# Nanobody designs against a bacterial antibiotic biosynthesis monooxygenase

The target was a bacterial antibiotic biosynthesis monooxygenase: MVIVAGHLILKNGARDRFLAASEPAVRLARCATGCRDFAVSADLIDPNRINVYEEWETRDDLTRFRESGPDAALMDSIVEVRVREFVVADADGRG

We began with this nanobody, numbered sequentially along its chain: EVQLVESGGGLVQPGGSLRLSCAASGFKFHLFTMGWFRQAPGQEREFVALIESVGGDTDYEDSAKGRFTISRDNAKNTVYLQMNSLKPEDTGVYFCAAGLILSESESGYNYWGQGTQVTVSS

The predicted pose of the binder on its target:
Amino acid sequence: MVIVAGHLILKNGARDRFLAASEPAVRLARCATGCRDFAVSADLIDPNRINVYEEWETRDDLTRFRESGPDAALMDSIVEVRVREFVVADADGRG
Amino acid sequence: EVQLVESGGGLVQPGGSLRLSCAASGFKFHLFTMGWFRQAPGQEREFVALIESVGGDTDYEDSAKGRFTISRDNAKNTVYLQMNSLKPEDTGVYFCAAGLILSESESGYNYWGQGTQVTVSS
């Protein structure tokens, strides 16, 4: 299982547009094979911060979803990316 | 148009040094984690080193630790790999890669260069 988590910092005043523009991608990801969860959320405290959480059953599932690359229009609003991958071991061997 | 262009590869004797460069254009370089991967003949592409976009933190595969140094110059949109104490097993094509997400897996990288050949032999 792979977790992708962290946050983005956006240009001042860009968050509402960013969230609205992200909705189709979030709906697509939540229907993708192997996606257990996919969230793009406004931060409670920082009005320029977006929190990101993804959970994928396998790396192959994540790789297949990522083949489309980053959306150039959404990237125009971003000033900082602090997102990383975590590989989660399954101690009971379910995988 | 996104471009990553590697240079600095070549033939070197064991124990020698090379400095690889990767010139980037067509994207917001300072937002991206930059990485180096290598591919030996008949092998899968393997992680070598990365440098984060924020803070400049680095990570290396085990055999590169203490021998290789990754660095970046955001003013020049360039990432470097200084390779010292080179061994024959370092031979391969070295690829520059750029990704928004911090990862040691090639799936975490969105853009790739064409590669530069490094050959370490007597």

Nothing was measured in a laboratory; all structures and effects on binding are a model's predictions.

## L100W

Our first design put tryptophan in place of CDR3's Leu100, which lay against the target's Pro70 and Met75. Predicted affinity was lower, so the starting design remained the incumbent. The model could not place the complex reliably, leaving excess bulk as only a possible explanation.

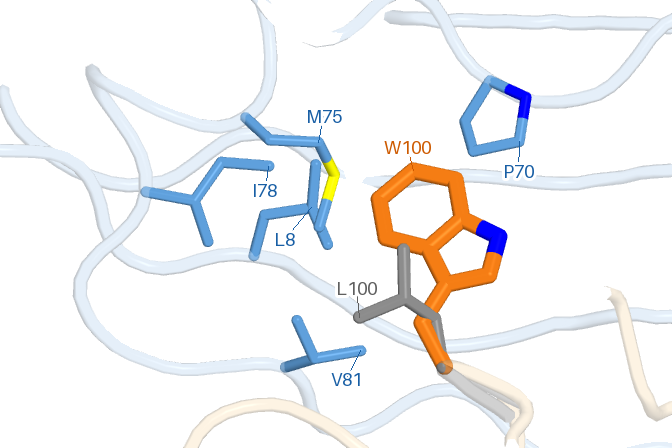
L100W near target Pro70 and Met75, with the old side chain gray, the new one orange and target residues blue. In every panel, a dashed line is a polar contact in that particular model; the description keeps to bonds found in a majority of the models.

## S103Y

Further along CDR3, Ser103 touched and hydrogen-bonded to the target's Glu85. Tyrosine here was predicted to be strongly deleterious. No dependable binding geometry emerged, though tyrosine carries its hydroxyl much farther out than serine and probably could not make the same bond.

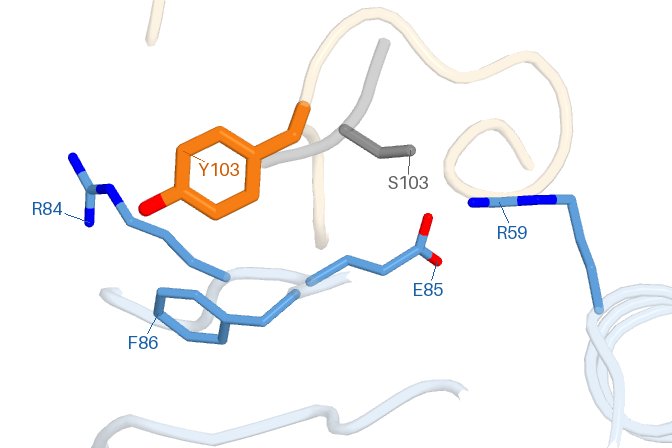
S103Y beside target Arg59, Arg84 and Glu85.

## L102D

Leu102 in CDR3 formed backbone-to-backbone hydrogen bonds with the target's Val83 and Glu85 and rested against Arg84. Changing it to aspartate was expected to hurt. Those contacts survived, and binder Ser53 even gained a hydrogen bond to the backbone of target Val81. The cost may instead have come from partly burying a charge, or from aspartate's poor fit to strand geometry.

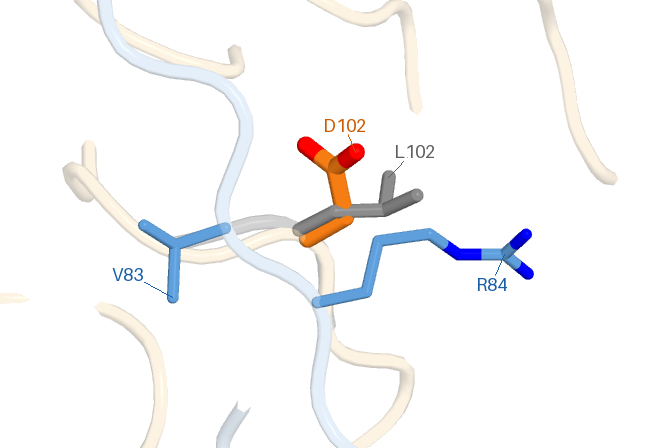
L102D with target Val83 and Arg84.

## V54H

Over in CDR2, Val54 leaned on the target's Glu80 and Arg82. Histidine was predicted to be neutral, and the incumbent stayed. The ring contacted only Arg82, which also formed a salt bridge with binder Glu52, so gain and loss may have balanced.

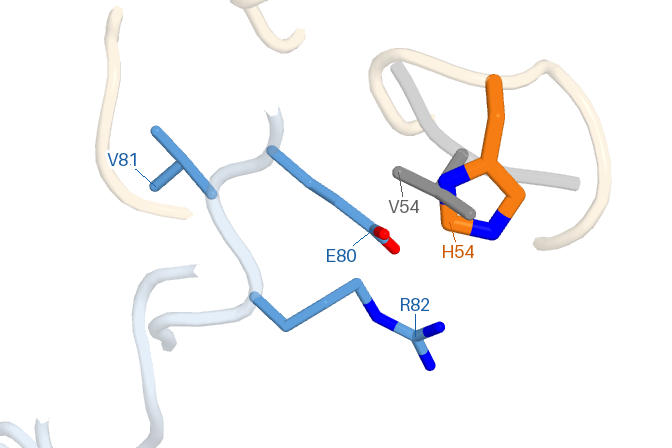
V54H alongside target Glu80 and Arg82.

## E52G

This design removed the side chain of Glu52, a CDR2 residue with no stable target contact in the incumbent. Predicted affinity hardly moved, and glycine was not kept. Binder Ser53 bonded to the backbone of target Val81, and binder Asp59 paired with target Arg84. Perhaps offsetting that, binder Ile101 lost touch with target Val4 and Arg84, and binder Ser107 lost its backbone hydrogen bond to target Arg66.

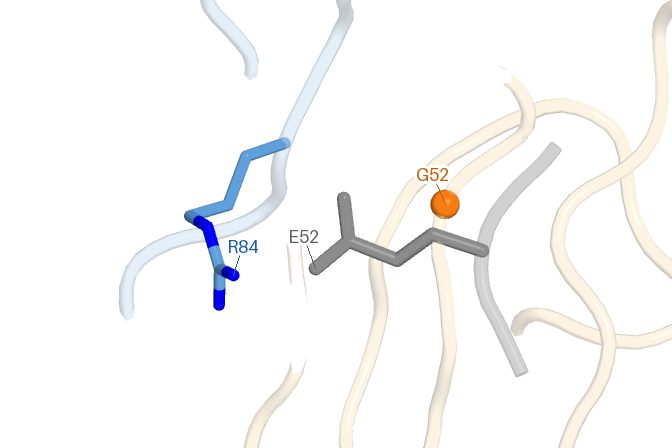
E52G near target Arg84.

## F32Y

In CDR1, Phe32 sat against the target's Met75. Adding a hydroxyl to make tyrosine was expected to help, and this design became the incumbent. Tyr32 only grazed target Pro70 and Met75, while binder Glu52 gained a salt bridge to target Arg84. A more polar ring may have suited a partly exposed spot, but the local contacts did not clearly explain the gain.

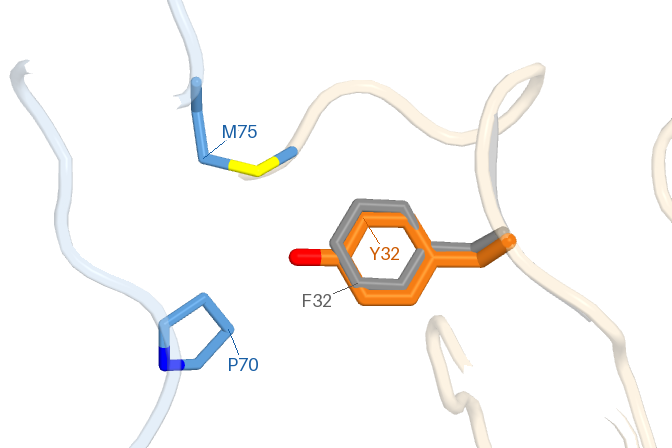
F32Y with target Pro70 and Met75.

## S103Y with Tyr32 in place

On the new incumbent, tyrosine again replaced Ser103, the hydrogen-bond partner of target Glu85. Predicted affinity was far lower. Once more the model found no trustworthy pose, consistent with a site too tight for a ring.

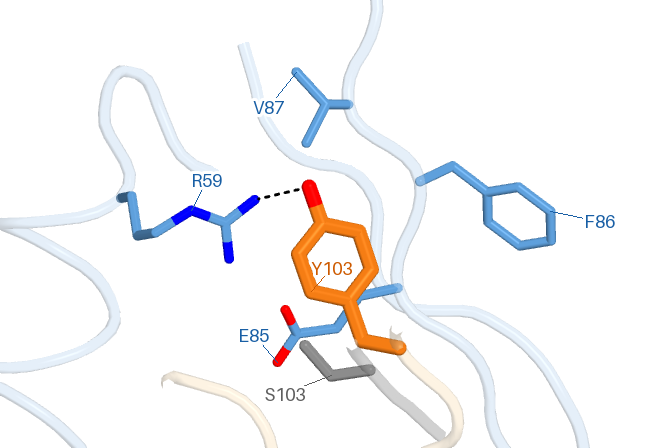
S103Y among target Arg59, Glu85 and Phe86.

## I101W

Ile101 in CDR3 nestled against the target's Val4, Val83, Arg84 and Glu85. Enlarging it to tryptophan was predicted to be deleterious. The indole kept Val83 but traded the other partners for target Arg66 and Val81, suggesting that it could not occupy isoleucine's niche.

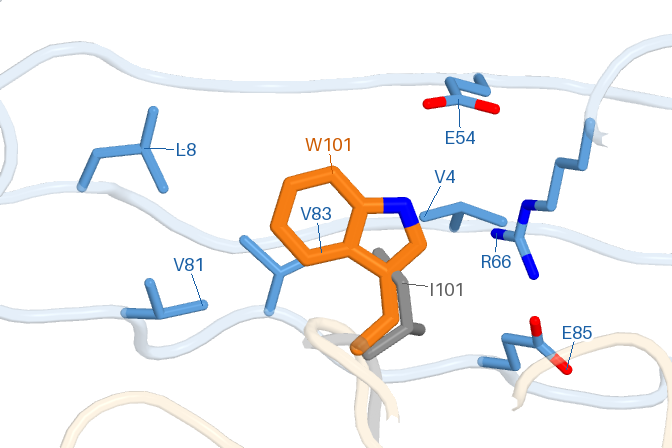
I101W amid target Val4, Arg66, Val81 and Val83.

## L100W with Tyr32 in place

Leu100, still against target Pro70 and Met75, again became tryptophan. The edit was expected to hurt here too. This time we had a pose: the ring kept both partners and reached target Ile78 and Val81. Among other shifts, binder Lys28, Leu31 and Glu52 lost their respective contacts with target Met75, Glu80 and Arg84. The extra bulk may have displaced the neighbouring loops.

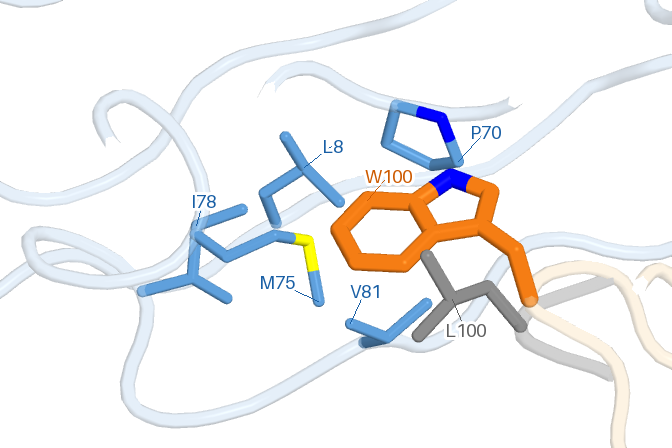
L100W with target Pro70, Met75, Ile78 and Val81.

## V54S

Next, serine replaced Val54, which contacted target Glu80 and Arg82. Predicted affinity was essentially unchanged, so valine stayed. Serine merely brushed Arg82, binder Glu52 switched its salt bridge from target Arg84 to Arg82, and binder Lys28 lost its bond to the target's Met75 backbone. Valine's packing apparently contributed little.

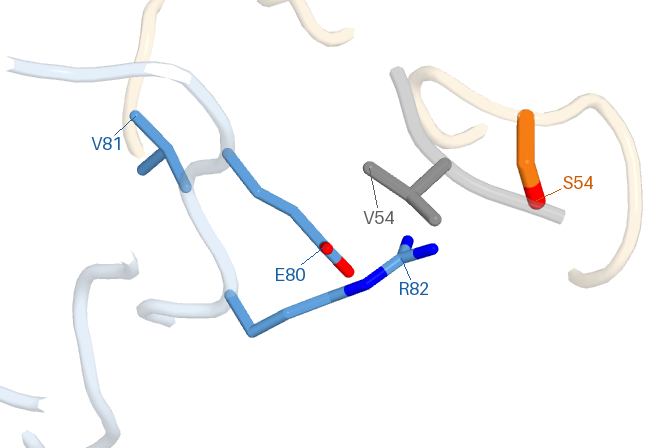
V54S beside target Glu80 and Arg82.

## H30M

His30 in CDR1 made only glancing contact with the target's Val79. With methionine there, predicted affinity was lower. Met30 found no lasting partner, and among changes elsewhere, binder Leu31 lost target Glu80 and binder Glu52 lost its bridge to target Arg84. Histidine may have mattered indirectly, by shaping the loop.

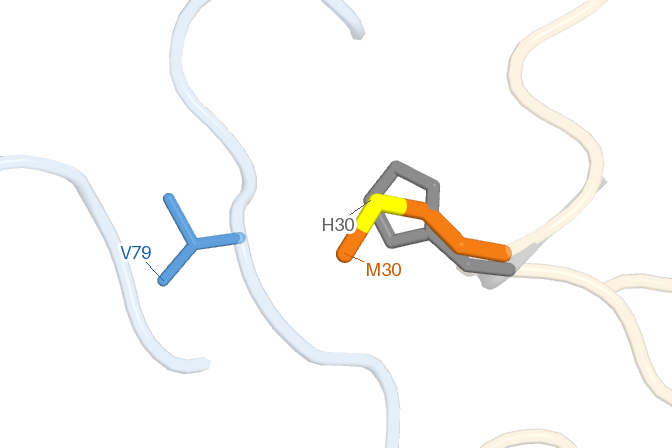
H30M near target Val79.

## G108S

Gly108 in CDR3 lay just within reach of the target's Arg66 and Glu85. Serine was predicted to be beneficial, and it joined Tyr32 in the incumbent. Ser108 hydrogen-bonded to target Arg59 and Glu85, although binder Ile101 lost contact with target Val4. A polar side chain probably engaged this charged patch as glycine could not.

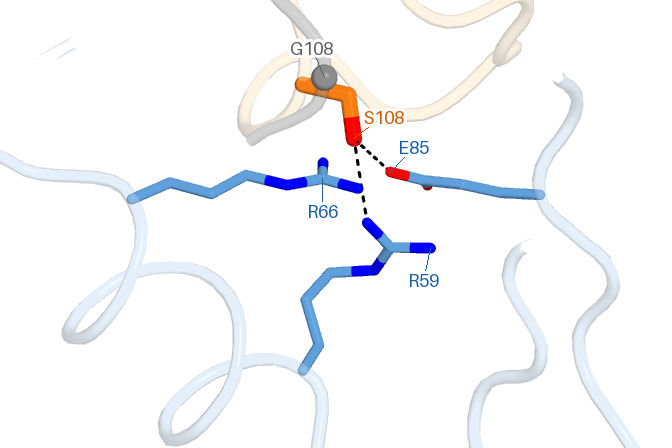
G108S among target Arg59, Arg66 and Glu85.

## S108E

That serine, bonded to target Arg59 and Glu85, was then changed to glutamate. The edit was predicted to be neutral, and serine was retained. Glu108 formed a salt bridge with target Arg66 but also pressed close to the negatively charged Glu85. The new attraction may have just compensated for that repulsion and the lost hydrogen bonds.

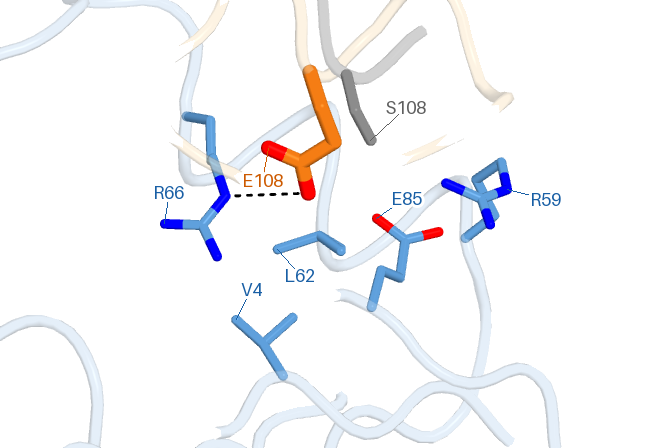
S108E with target Arg59, Arg66 and Glu85.

## V54Y

Back in CDR2, tyrosine took the place of Val54 against target Glu80 and Arg82. This was expected neither to help nor to hurt, and was not carried forward. The ring kept both contacts, suggesting an open site indifferent to size.

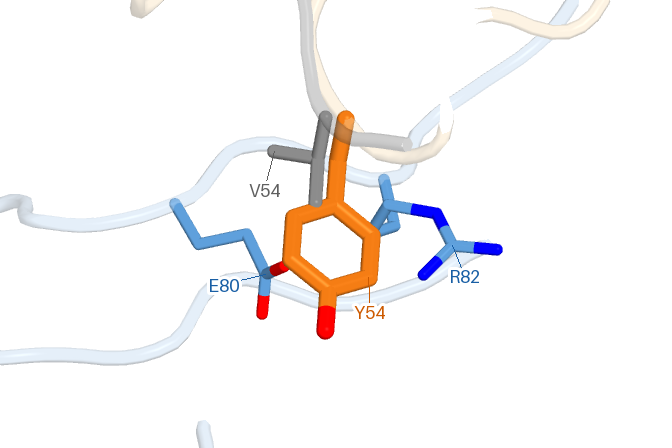
V54Y alongside target Glu80 and Arg82.

## L102I

Leu102, backbone-paired with target Val83 and Glu85 and touching Arg84, became its isomer isoleucine. Predicted affinity was higher, giving us a new incumbent. Ile102 preserved those interactions and added packing against Val83. Binder Ser53 also bonded to the target's Val81 backbone, and binder Asp57 bridged to target Arg82. Branching at the beta carbon favors an extended backbone, which plausibly steadied the pairing with the target strand.

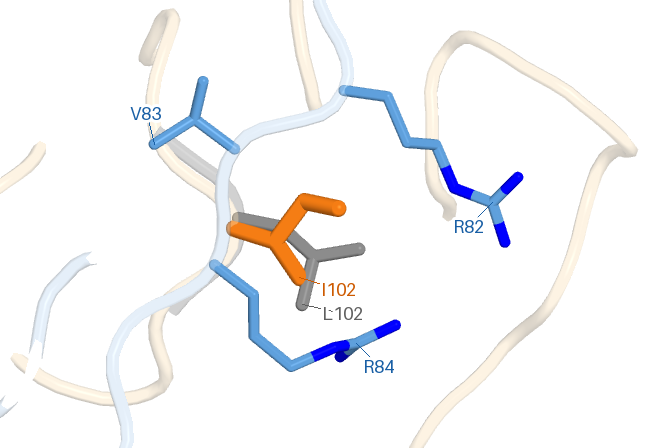
L102I beside target Arg82, Val83 and Arg84.

## S103H

Here histidine replaced Ser103 at its hydrogen bond with target Glu85. The edit was expected to hurt badly. His103 touched Glu85 without bonding to it, and binder Ser105 and Ser108 lost their hydrogen bonds to target Arg59, though binder Ser107 gained one. Like tyrosine, histidine seemed too large for this close polar network.

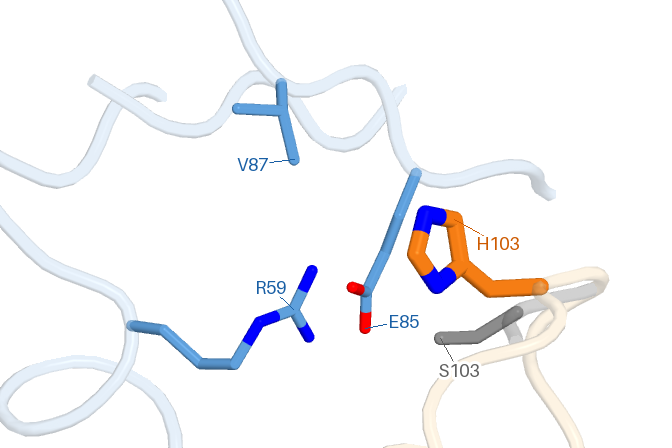
S103H with target Arg59, Glu85 and Val87.

## N110D

Asn110 in CDR3 only skimmed the target's Pro70. Aspartate left predicted affinity about level, and the incumbent stood. Asp110 made no persistent target contact, so there was probably little to gain or lose.

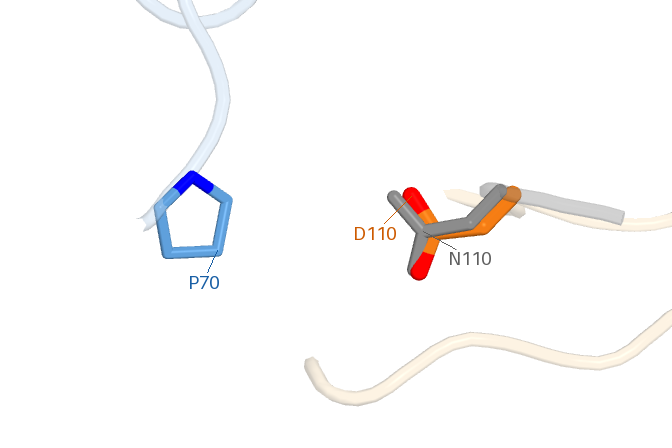
N110D near target Pro70.

## I102V

Ile102, which paired with the target strand and lay against its Val83 and Arg84, was shortened to valine. This was predicted to be neutral, and isoleucine stayed. Valine kept the backbone bonds and the Arg84 contact, while the Val83 packing disappeared, as did the bridges from binder Glu52 and Asp57 to target Arg82. Beta branching therefore seemed more important than those extra contacts.

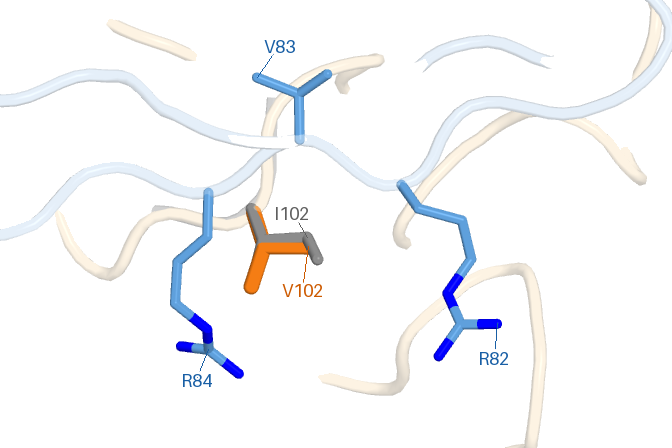
I102V beside target Arg82, Val83 and Arg84.

## F32Y+L102I+G108S

The best design overall carried F32Y+L102I+G108S. Its interface was modelled with confidence, and its predicted affinity was far higher than that of the start.

Its sequence was: EVQLVESGGGLVQPGGSLRLSCAASGFKFHLYTMGWFRQAPGQEREFVALIESVGGDTDYEDSAKGRFTISRDNAKNTVYLQMNSLKPEDTGVYFCAAGLIISESESSYNYWGQGTQVTVSS

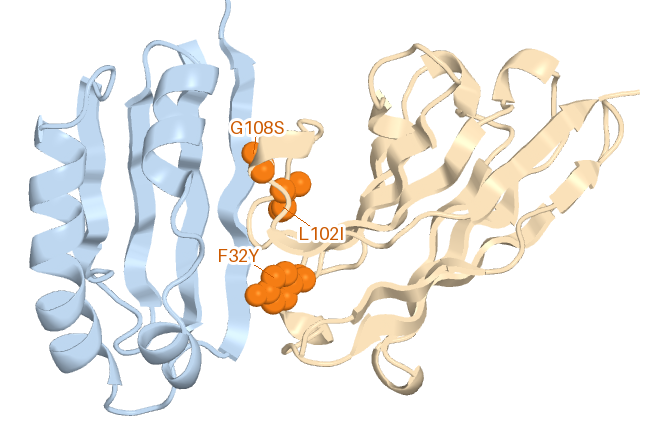
The whole complex, with the target pale blue, the binder pale orange and the F32Y+L102I+G108S side chains as orange spheres.

So what did this target want from a binder? The predictions favored a CDR3 that paired its backbone with target Val83 and Glu85 through a beta-branched hydrophobic residue, isoleucine or valine, at position 102. Beside it they favored medium-sized aliphatic side chains: Leu100 against target Pro70 and Met75, and Ile101 along the strand. The target's charged patch of Arg59, Arg66 and Glu85 was met by small hydrogen-bonding serines at binder positions 103, 105 and 108, with glutamate also tolerated at 108.

In CDR1, the predictions preferred Tyr32 and His30, while Leu31 covered target Ile78 to Glu80. In CDR2, Glu52 and Asp57 complemented the arginines of the target strand, although their salt bridges appeared dispensable, and position 54 accepted every replacement tried.

Above all, the predictions argued against rings at binder position 103. They also disfavored tryptophan at 100 or 101, aspartate at 102 and methionine at 30.